# Designing a nanobody against an MGMT family protein

The target is an MGMT family protein from Actinomycetota, possibly one domain of a longer chain. Its binding site combines a helix near the N-terminus with neighboring loops, and the binder is a 120-residue nanobody.

Target sequence: MSRSTTLEQILTIVESIPAGRVTTYGSIADHVEGASARSVGHTLRTDGHEAPWWRVVNASGRPAPGVEQAARRHFSAEHTPLVEHGDGTYSVDLGAAMWQVSEGGGVDLGNRERIAATP

Starting nanobody: QVQLQESGGGLVQPGGSLRLSCAASGSISSSSIMGWYRQTPGNQRELVATILSIGLLVYADSLKGRFTISRENAENTVYLQMNSLKPEDTAIYYCKYSALKSRSRFQDYWGQGTQVTVSS

This is the structural model for those sequences.
């Protein structure tokens, strides 16, 4: 009967993102039932302070407004590929840094059903 | 308080296979990350593969296709099937268990490691 909450699932996915890689709010939401890109962002703002929150960016590769400088320090430390823009802003180079969640042959939706439907 | 018991390491010839297992016991969370890291002398531990309790996988890019991670949640056990082993796969393989403890802080637990040696 014990299921992890949407909050726990979001934070667990974020924790698993490797250093130097990123994913998007929408990509996380696609793997968490009941989540949206907006609600993932809200979760990280309210409950994600100890998580690697900078590894989650929008579809353009940009950190949340207001945390660009803090995120940049983390990206520099982790050697995350960045694209510098002419207006002094930056984004993460998604082509180089996007982390793909693997659903390989041994792990699929059936594994989730087996976990939930334990005999 | 989580304890990890690893097994399945050993000596194998190039091209061979091994299956590692790691059983977690103690205060087990319903939301956790389990996986395998490996380490050679003088280097940091490197990711091999992880699997989340919700069934999602993360592999090191270079190892995808040769290694397969799987998880049996009823027994809190993770397996690493290693095929087509090469001498460069020689390392101590460590099991890791991570679970959310408070706020957004995860607590990590490590096994004692199991040696894998690939040599002719």
């Amino acid at each position: 009967m014990s299921r992890s909450t949407t909050l726990e699932q979001i934070l667990t996915i974020v924790e698993s993102i490797p250093a130097g890689r990123v994913t998007t709010y929408g990509s996380i939401a696609d793997h968490v039932e009941g989540a949206s890109a907006r609600s993932v962002g809200h979760t990280l703002r309210t409950d994600g302070h100890e998580a690697p929150w900078w590894r989650v960016v929008n579809a353009s590769g940009r950190p949340a407004p207001g945390v660009e400088q803090a995120a940049r320090r983390h990206f520099s430390a982790e050697h995350t590929p960045l694209v510098e823009h002419g207006d002094g802003t930056y984004s993460v180079d998604l082509g180089a840094a996007m982390w793909q969640v693997s659903e390989g042959g041994g792990v699929d939706l059936g594994n989730r059903e087996r976990i939930a439907a334990t005999p | 308080q989580v304890q990890l018991q690893e097994s399945g390491g050993g000596l194998v010839q190039p091209g061979g296979s091994l299956r590692l297992s790691c059983a977690a016991s103690g205060s087990i969370s319903s939301s956790s990350i389990m996986g395998w890291y490996r380490q050679t002398p003088g280097n940091q531990r490197e990711l091999v593969a992880t699997i989340l309790s919700i069934g999602l996988l993360v592999y090191a890019d270079s190892l995808k296709g040769r290694f397969t991670i799987s998880r049996e949640n009823a027994e809190n056990t993770v397996y690493l099937q290693m095929n087509s082993l090469k001498p460069e796969d020689t390392a101590i393989y460590y099991c890791k268990y991570s679970a959310l403890k408070s706020r957004s802080r995860f607590q990590d637990y490590w096994g004692q490691g199991t040696q894998v040696t690939v040599s002719s």

Residues are numbered sequentially along each chain, without an antibody numbering scheme. Nothing here is measured in a lab: every structure is modelled, and every effect is judged by how a prediction rates the interface. Each design makes one mutation in the parent sequence, the best nanobody so far, and is compared with it.

## 1. I54L

Ile54, in the binder's CDR2, rests against the target's Gln9 and Ile13. Leucine leaves predicted affinity about the same, and the parent sequence stays. The pose shifts, but Leu54 reaches the same partners, so either hydrophobic shape seems to serve.

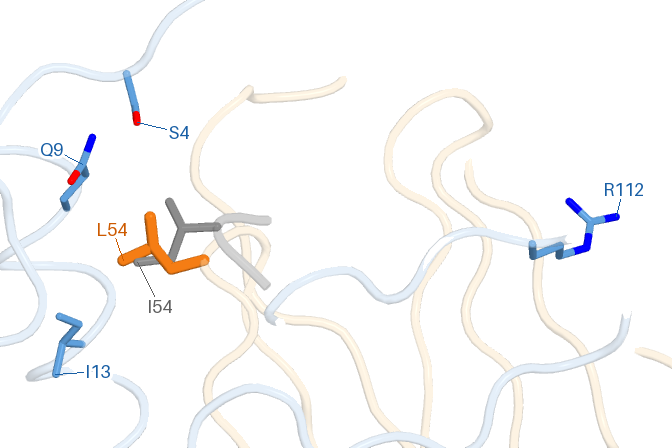
I54L beside target Gln9 and Ile13, with the old side chain gray, the new one orange and target residues blue. Each close-up shows one of several predicted models, with close polar atoms joined by dashes; some don't hold up in repeat predictions, and the text doesn't count them.

## 2. S30K

Ser30 in CDR1 only grazes the target's Ser2 and Ser4. The mutation is predicted to be harmless, but brings no gain and is not kept. Lys30 finds no steady partner in the shifted pose, suggesting a peripheral position.

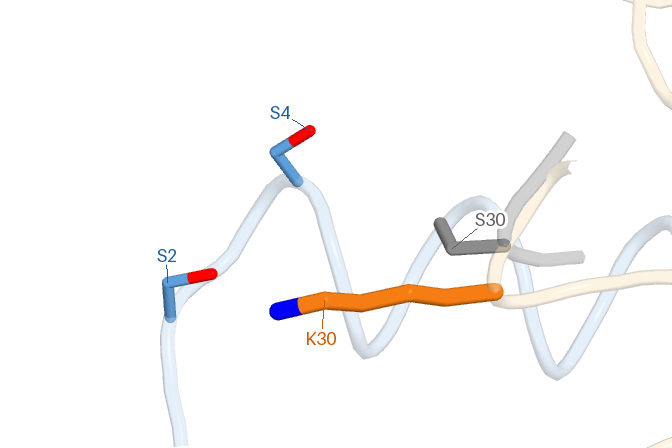
S30K near target Ser2 and Ser4.

## 3. L57W

Leu57 in CDR2 forms a backbone-to-backbone hydrogen bond with the target's Ser102. The tryptophan design scores level with the parent sequence, which is retained. The pose moves, and Trp57 lies along target Gly104 to Gly106, hydrogen bonding to their backbone. This glycine-rich, probably flexible loop seems to trade one pairing for another.

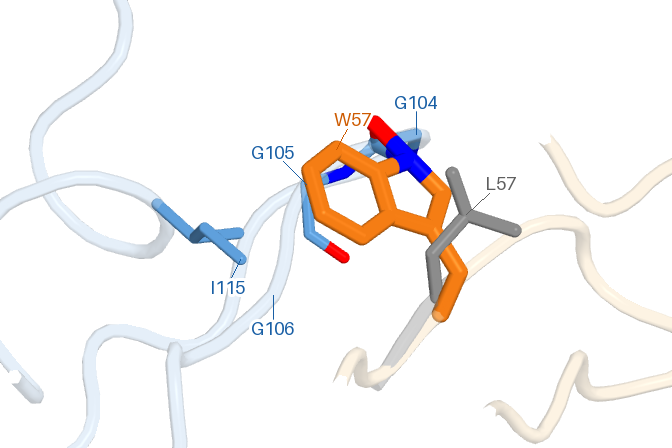
L57W with target Gly104, Gly105 and Gly106, the old binder laid onto the new pose.

## 4. F106N

Phe106 in CDR3 covers Leu11, Thr12 and Glu15 on the target helix. With asparagine, predicted affinity decreases sharply. No reliable pose emerges, probably because a small polar amide cannot replace the ring's broad nonpolar surface.

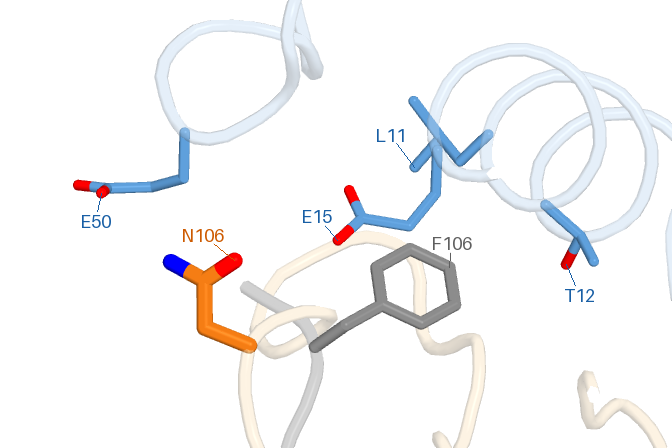
F106N laid onto the earlier pose, with target Leu11, Thr12 and Glu15.

## 5. F106V

Valine now replaces the same ring over the target's Leu11, Thr12 and Glu15. This design scores far below the parent sequence and cannot be placed with confidence. Hydrophobicity alone appears insufficient, since valine likely lacks the reach to cover this patch.

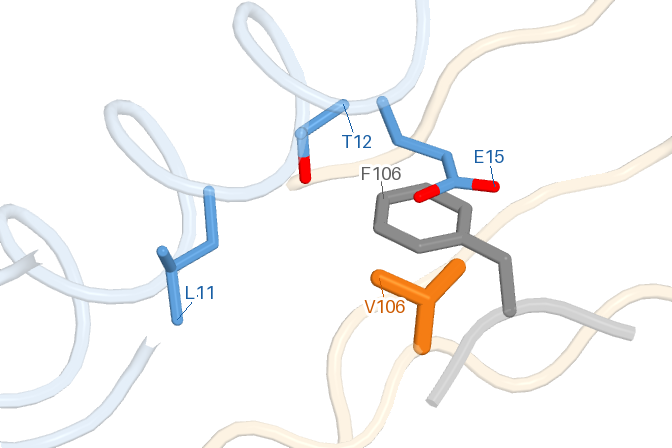
F106V near target Leu11, Thr12 and Glu15.

## 6. R105Y

Arg105 in CDR3 lies against the target's Glu50 and forms a salt bridge with it. Predicted affinity is essentially unchanged by tyrosine, so arginine stays. After a shift in pose, Tyr105 merely brushes Glu50. The salt bridge appears dispensable, as charge pairs exposed to water often are.

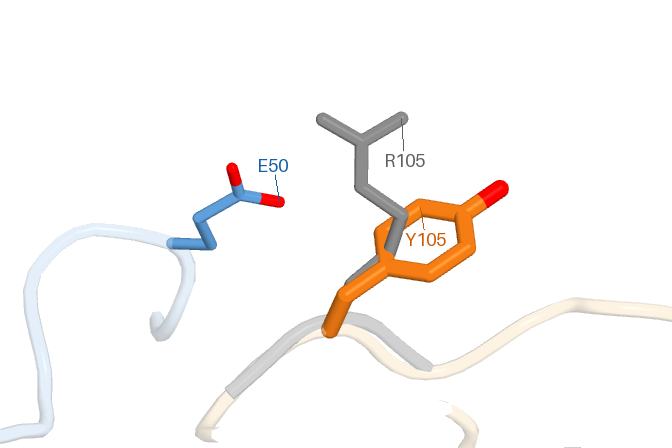
R105Y beside target Glu50.

## 7. V58S

Val58 in CDR2 leans on the target's Trp99. With serine, predicted affinity increases greatly, and this design becomes the parent sequence. In an adjusted pose, Ser58 still touches Trp99 but also hydrogen bonds to it and to the backbone of target Gln100. A small hydroxyl plausibly satisfies polar groups that valine could only cover.

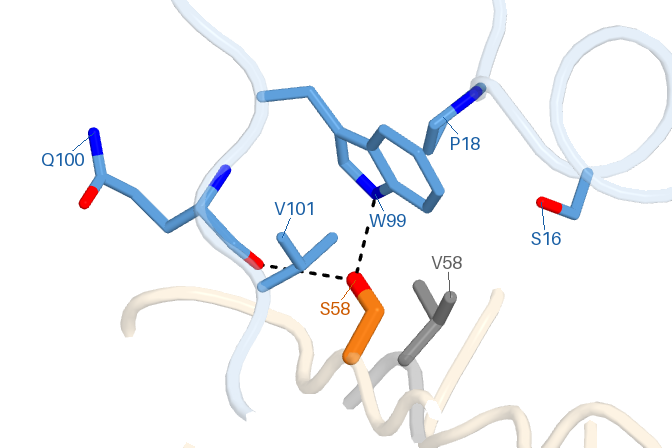
V58S with target Trp99, Gln100 and Val101.

## 8. G55N

Gly55 in CDR2 pairs its backbone with that of the target's Gly104. Asparagine is predicted to be very harmful, and the model finds no trustworthy pose. Glycine may be needed for a close approach between the chains, or for a tight turn.

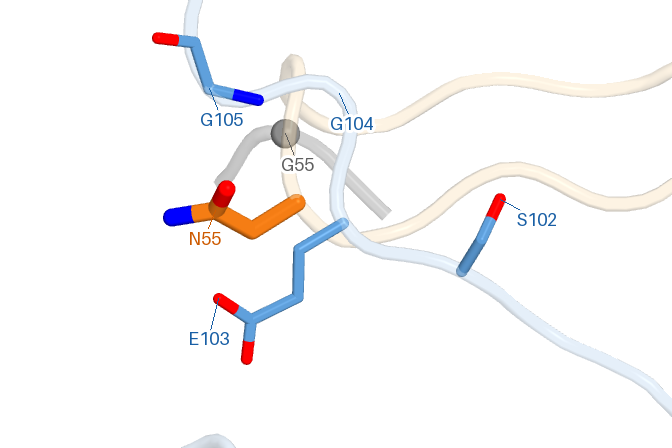
G55N laid onto the earlier pose, beside target Ser102 to Gly105.

## 9. S32H

Ser32 in CDR1 makes only glancing contact with the target's Thr12. The histidine design scores above the parent sequence and replaces it. His32 touches Thr12 just as lightly, and binder Ser58 loses its hydrogen bond to target Gln100, so the contacts do not explain the gain.

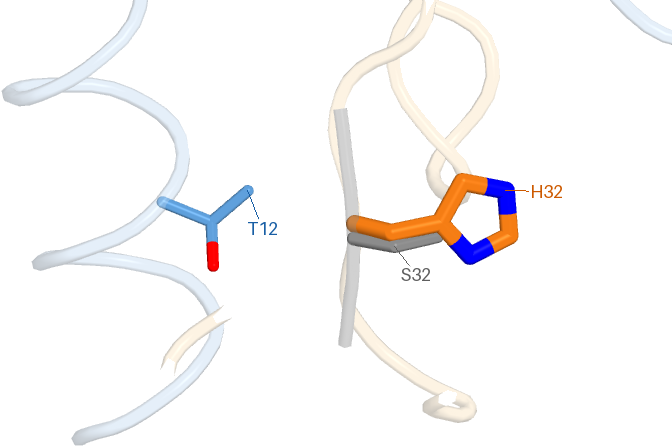
S32H near target Thr12.

## 10. L52N

Leu52 in CDR2 sits against Thr12, Ile13 and Ser16 of the target helix. Asparagine is predicted to be helpful and joins V58S and S32H in the parent sequence.

Asn52 keeps the Thr12 contact, gives up Ile13 and hydrogen bonds to Ser16. Elsewhere, binder Leu57 gains contact with target Glu103, while binder Ser31 loses a hydrogen bond to Thr12 and Ile33 stops packing against it. An amide probably suits this hydroxyl-bearing stretch of helix better than leucine does.

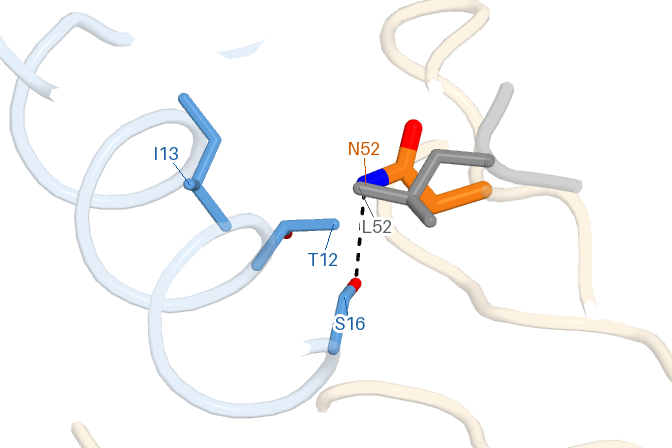
L52N with target Thr12, Ile13 and Ser16.

## 11. I54Q

In the current parent sequence, Ile54 packs against the target's Gln9. Glutamine brings a large decrease in predicted affinity. Gln54 holds no steady contact, the pose shifts, and binder Gly55, Leu57 and Ser58 lose contacts with target Gly104, Glu103 and Trp99, respectively. Since leucine is tolerated in design 1, a hydrophobic side chain here probably helps seat CDR2.

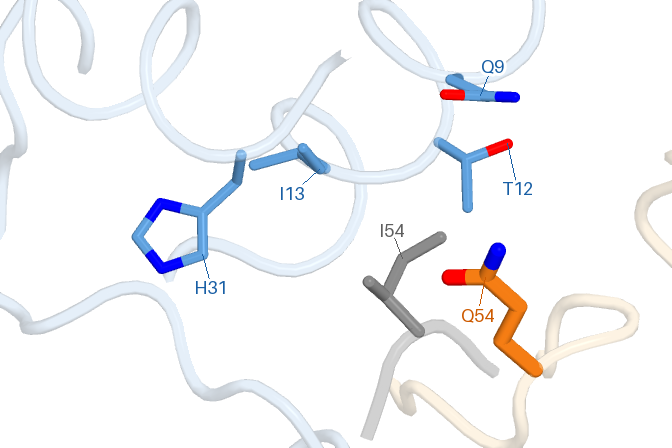
I54Q near target Gln9, Thr12 and Ile13.

## 12. S30A

Ser30 still just skims the target's Ser2 and Ser4. Alanine scores about even with the parent sequence and is not adopted. Like lysine, it makes no lasting contact, so this position seems to contribute little.

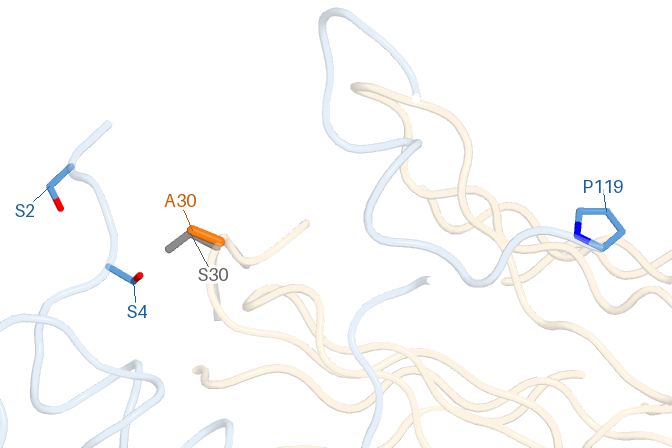
S30A near target Ser2 and Ser4.

## 13. S53V

Ser53 in CDR2 lightly touches the target's Thr12. The valine design scores far below the parent sequence. Val53 has no stable partner, and the binder loses Leu47 packing with target Pro18, Gly55 pairing with Gly104 and Ser58 packing with Trp99. Serine's small size or its hydroxyl may support the shape of the loop.

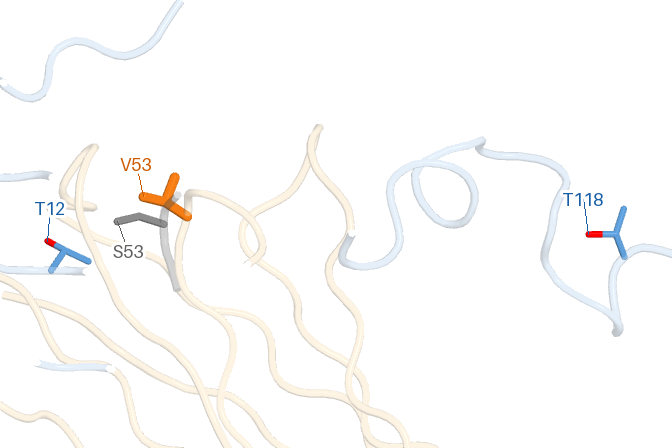
S53V near target Thr12 and Thr118.

## 14. I33K

Ile33 in CDR1 presses against the target's Glu15 and Ser16. Predicted affinity decreases steeply with lysine, and the complex has no dependable pose. Although lysine could in principle pair with Glu15, burying a charge in place of compact nonpolar packing is probably too costly.

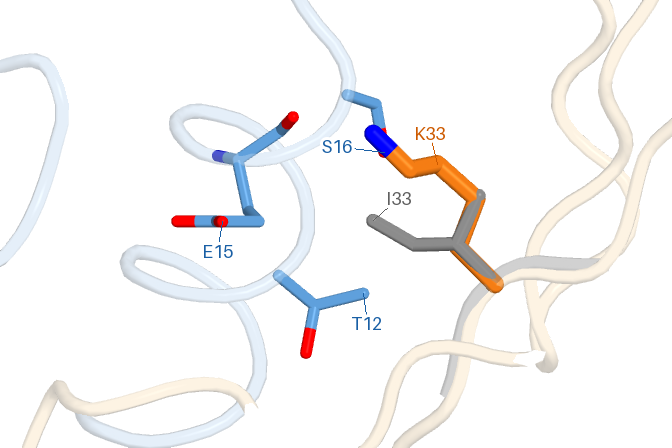
I33K laid onto the earlier pose, with target Thr12, Glu15 and Ser16.

## 15. S53H

Histidine replaces Ser53, which has only its faint contact with the target's Thr12. The mutation is predicted to be strongly harmful. The pose shifts so that binder His53 and Ile33 both pack against Thr12, while Leu57 loses target Glu103. As with valine, a larger side chain seems to disturb CDR2, and added contacts do not compensate.

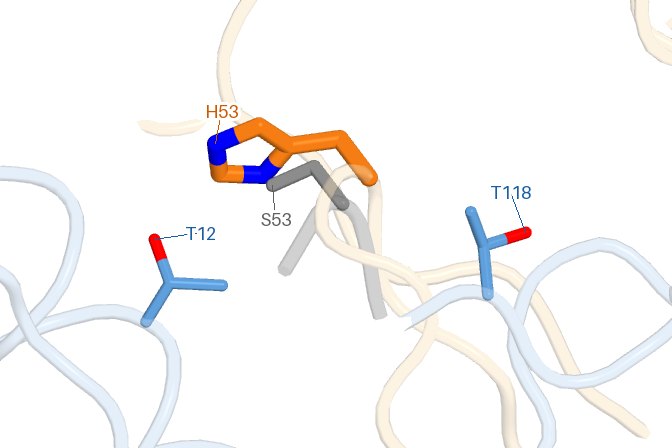
S53H near target Thr12 and Thr118.

## 16. F106W

Tryptophan enlarges the ring of Phe106, which spans the target's Leu11, Thr12 and Glu15. Predicted affinity decreases, though less severely than with asparagine or valine. Trp106 keeps Thr12 and Glu15 and hydrogen bonds to the latter, but loses Leu11. Binder Ser104 gains packing and a hydrogen bond with target Glu50. An aromatic ring seems to preserve the pose, with phenylalanine best fitting the nonpolar patch.

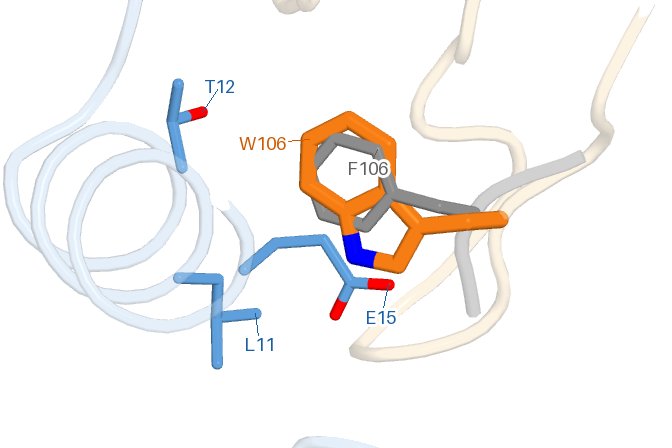
F106W with target Leu11, Thr12 and Glu15.

## What this target wants from a binder

The best nanobody overall is design 10, carrying S32H, L52N and V58S. It scores far above the start, and its interface is predicted with confidence.

Final nanobody: QVQLQESGGGLVQPGGSLRLSCAASGSISSSHIMGWYRQTPGNQRELVATINSIGLLSYADSLKGRFTISRENAENTVYLQMNSLKPEDTAIYYCKYSALKSRSRFQDYWGQGTQVTVSS

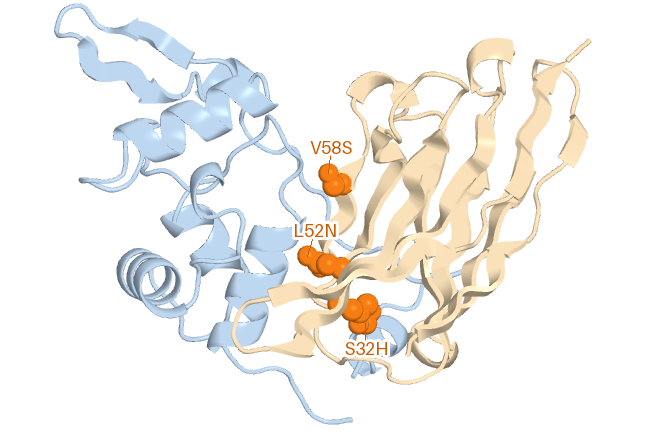
The final complex, with the target pale blue, the binder pale orange and the mutated side chains as orange spheres.

Against the target helix, the predictions favor phenylalanine at binder position 106, isoleucine at 33 and a branched hydrophobic residue at 54. They prefer small polar side chains where hydrogen-bond partners are available: Asn52 for target Ser16, and Ser58 for target Trp99. Histidine is favored at 32, for unclear reasons.

In CDR2, the predictions also favor keeping Ser53 small and retaining Gly55 for its backbone pairing with target Gly104. Binder Leu56 contacts target Ile13, His31, Val101 and Glu103, and framework Arg19 and Asp61 form salt bridges with target Asp108 and Arg21, but these positions are untested.

Binder positions 30, 57 and 105 tolerate the substitutions tried, without predicted gain. The changes to avoid, by these predictions, are replacing the ring at 106, adding bulk at 53 or 55, and putting a charge at 33 or a polar amide at 54.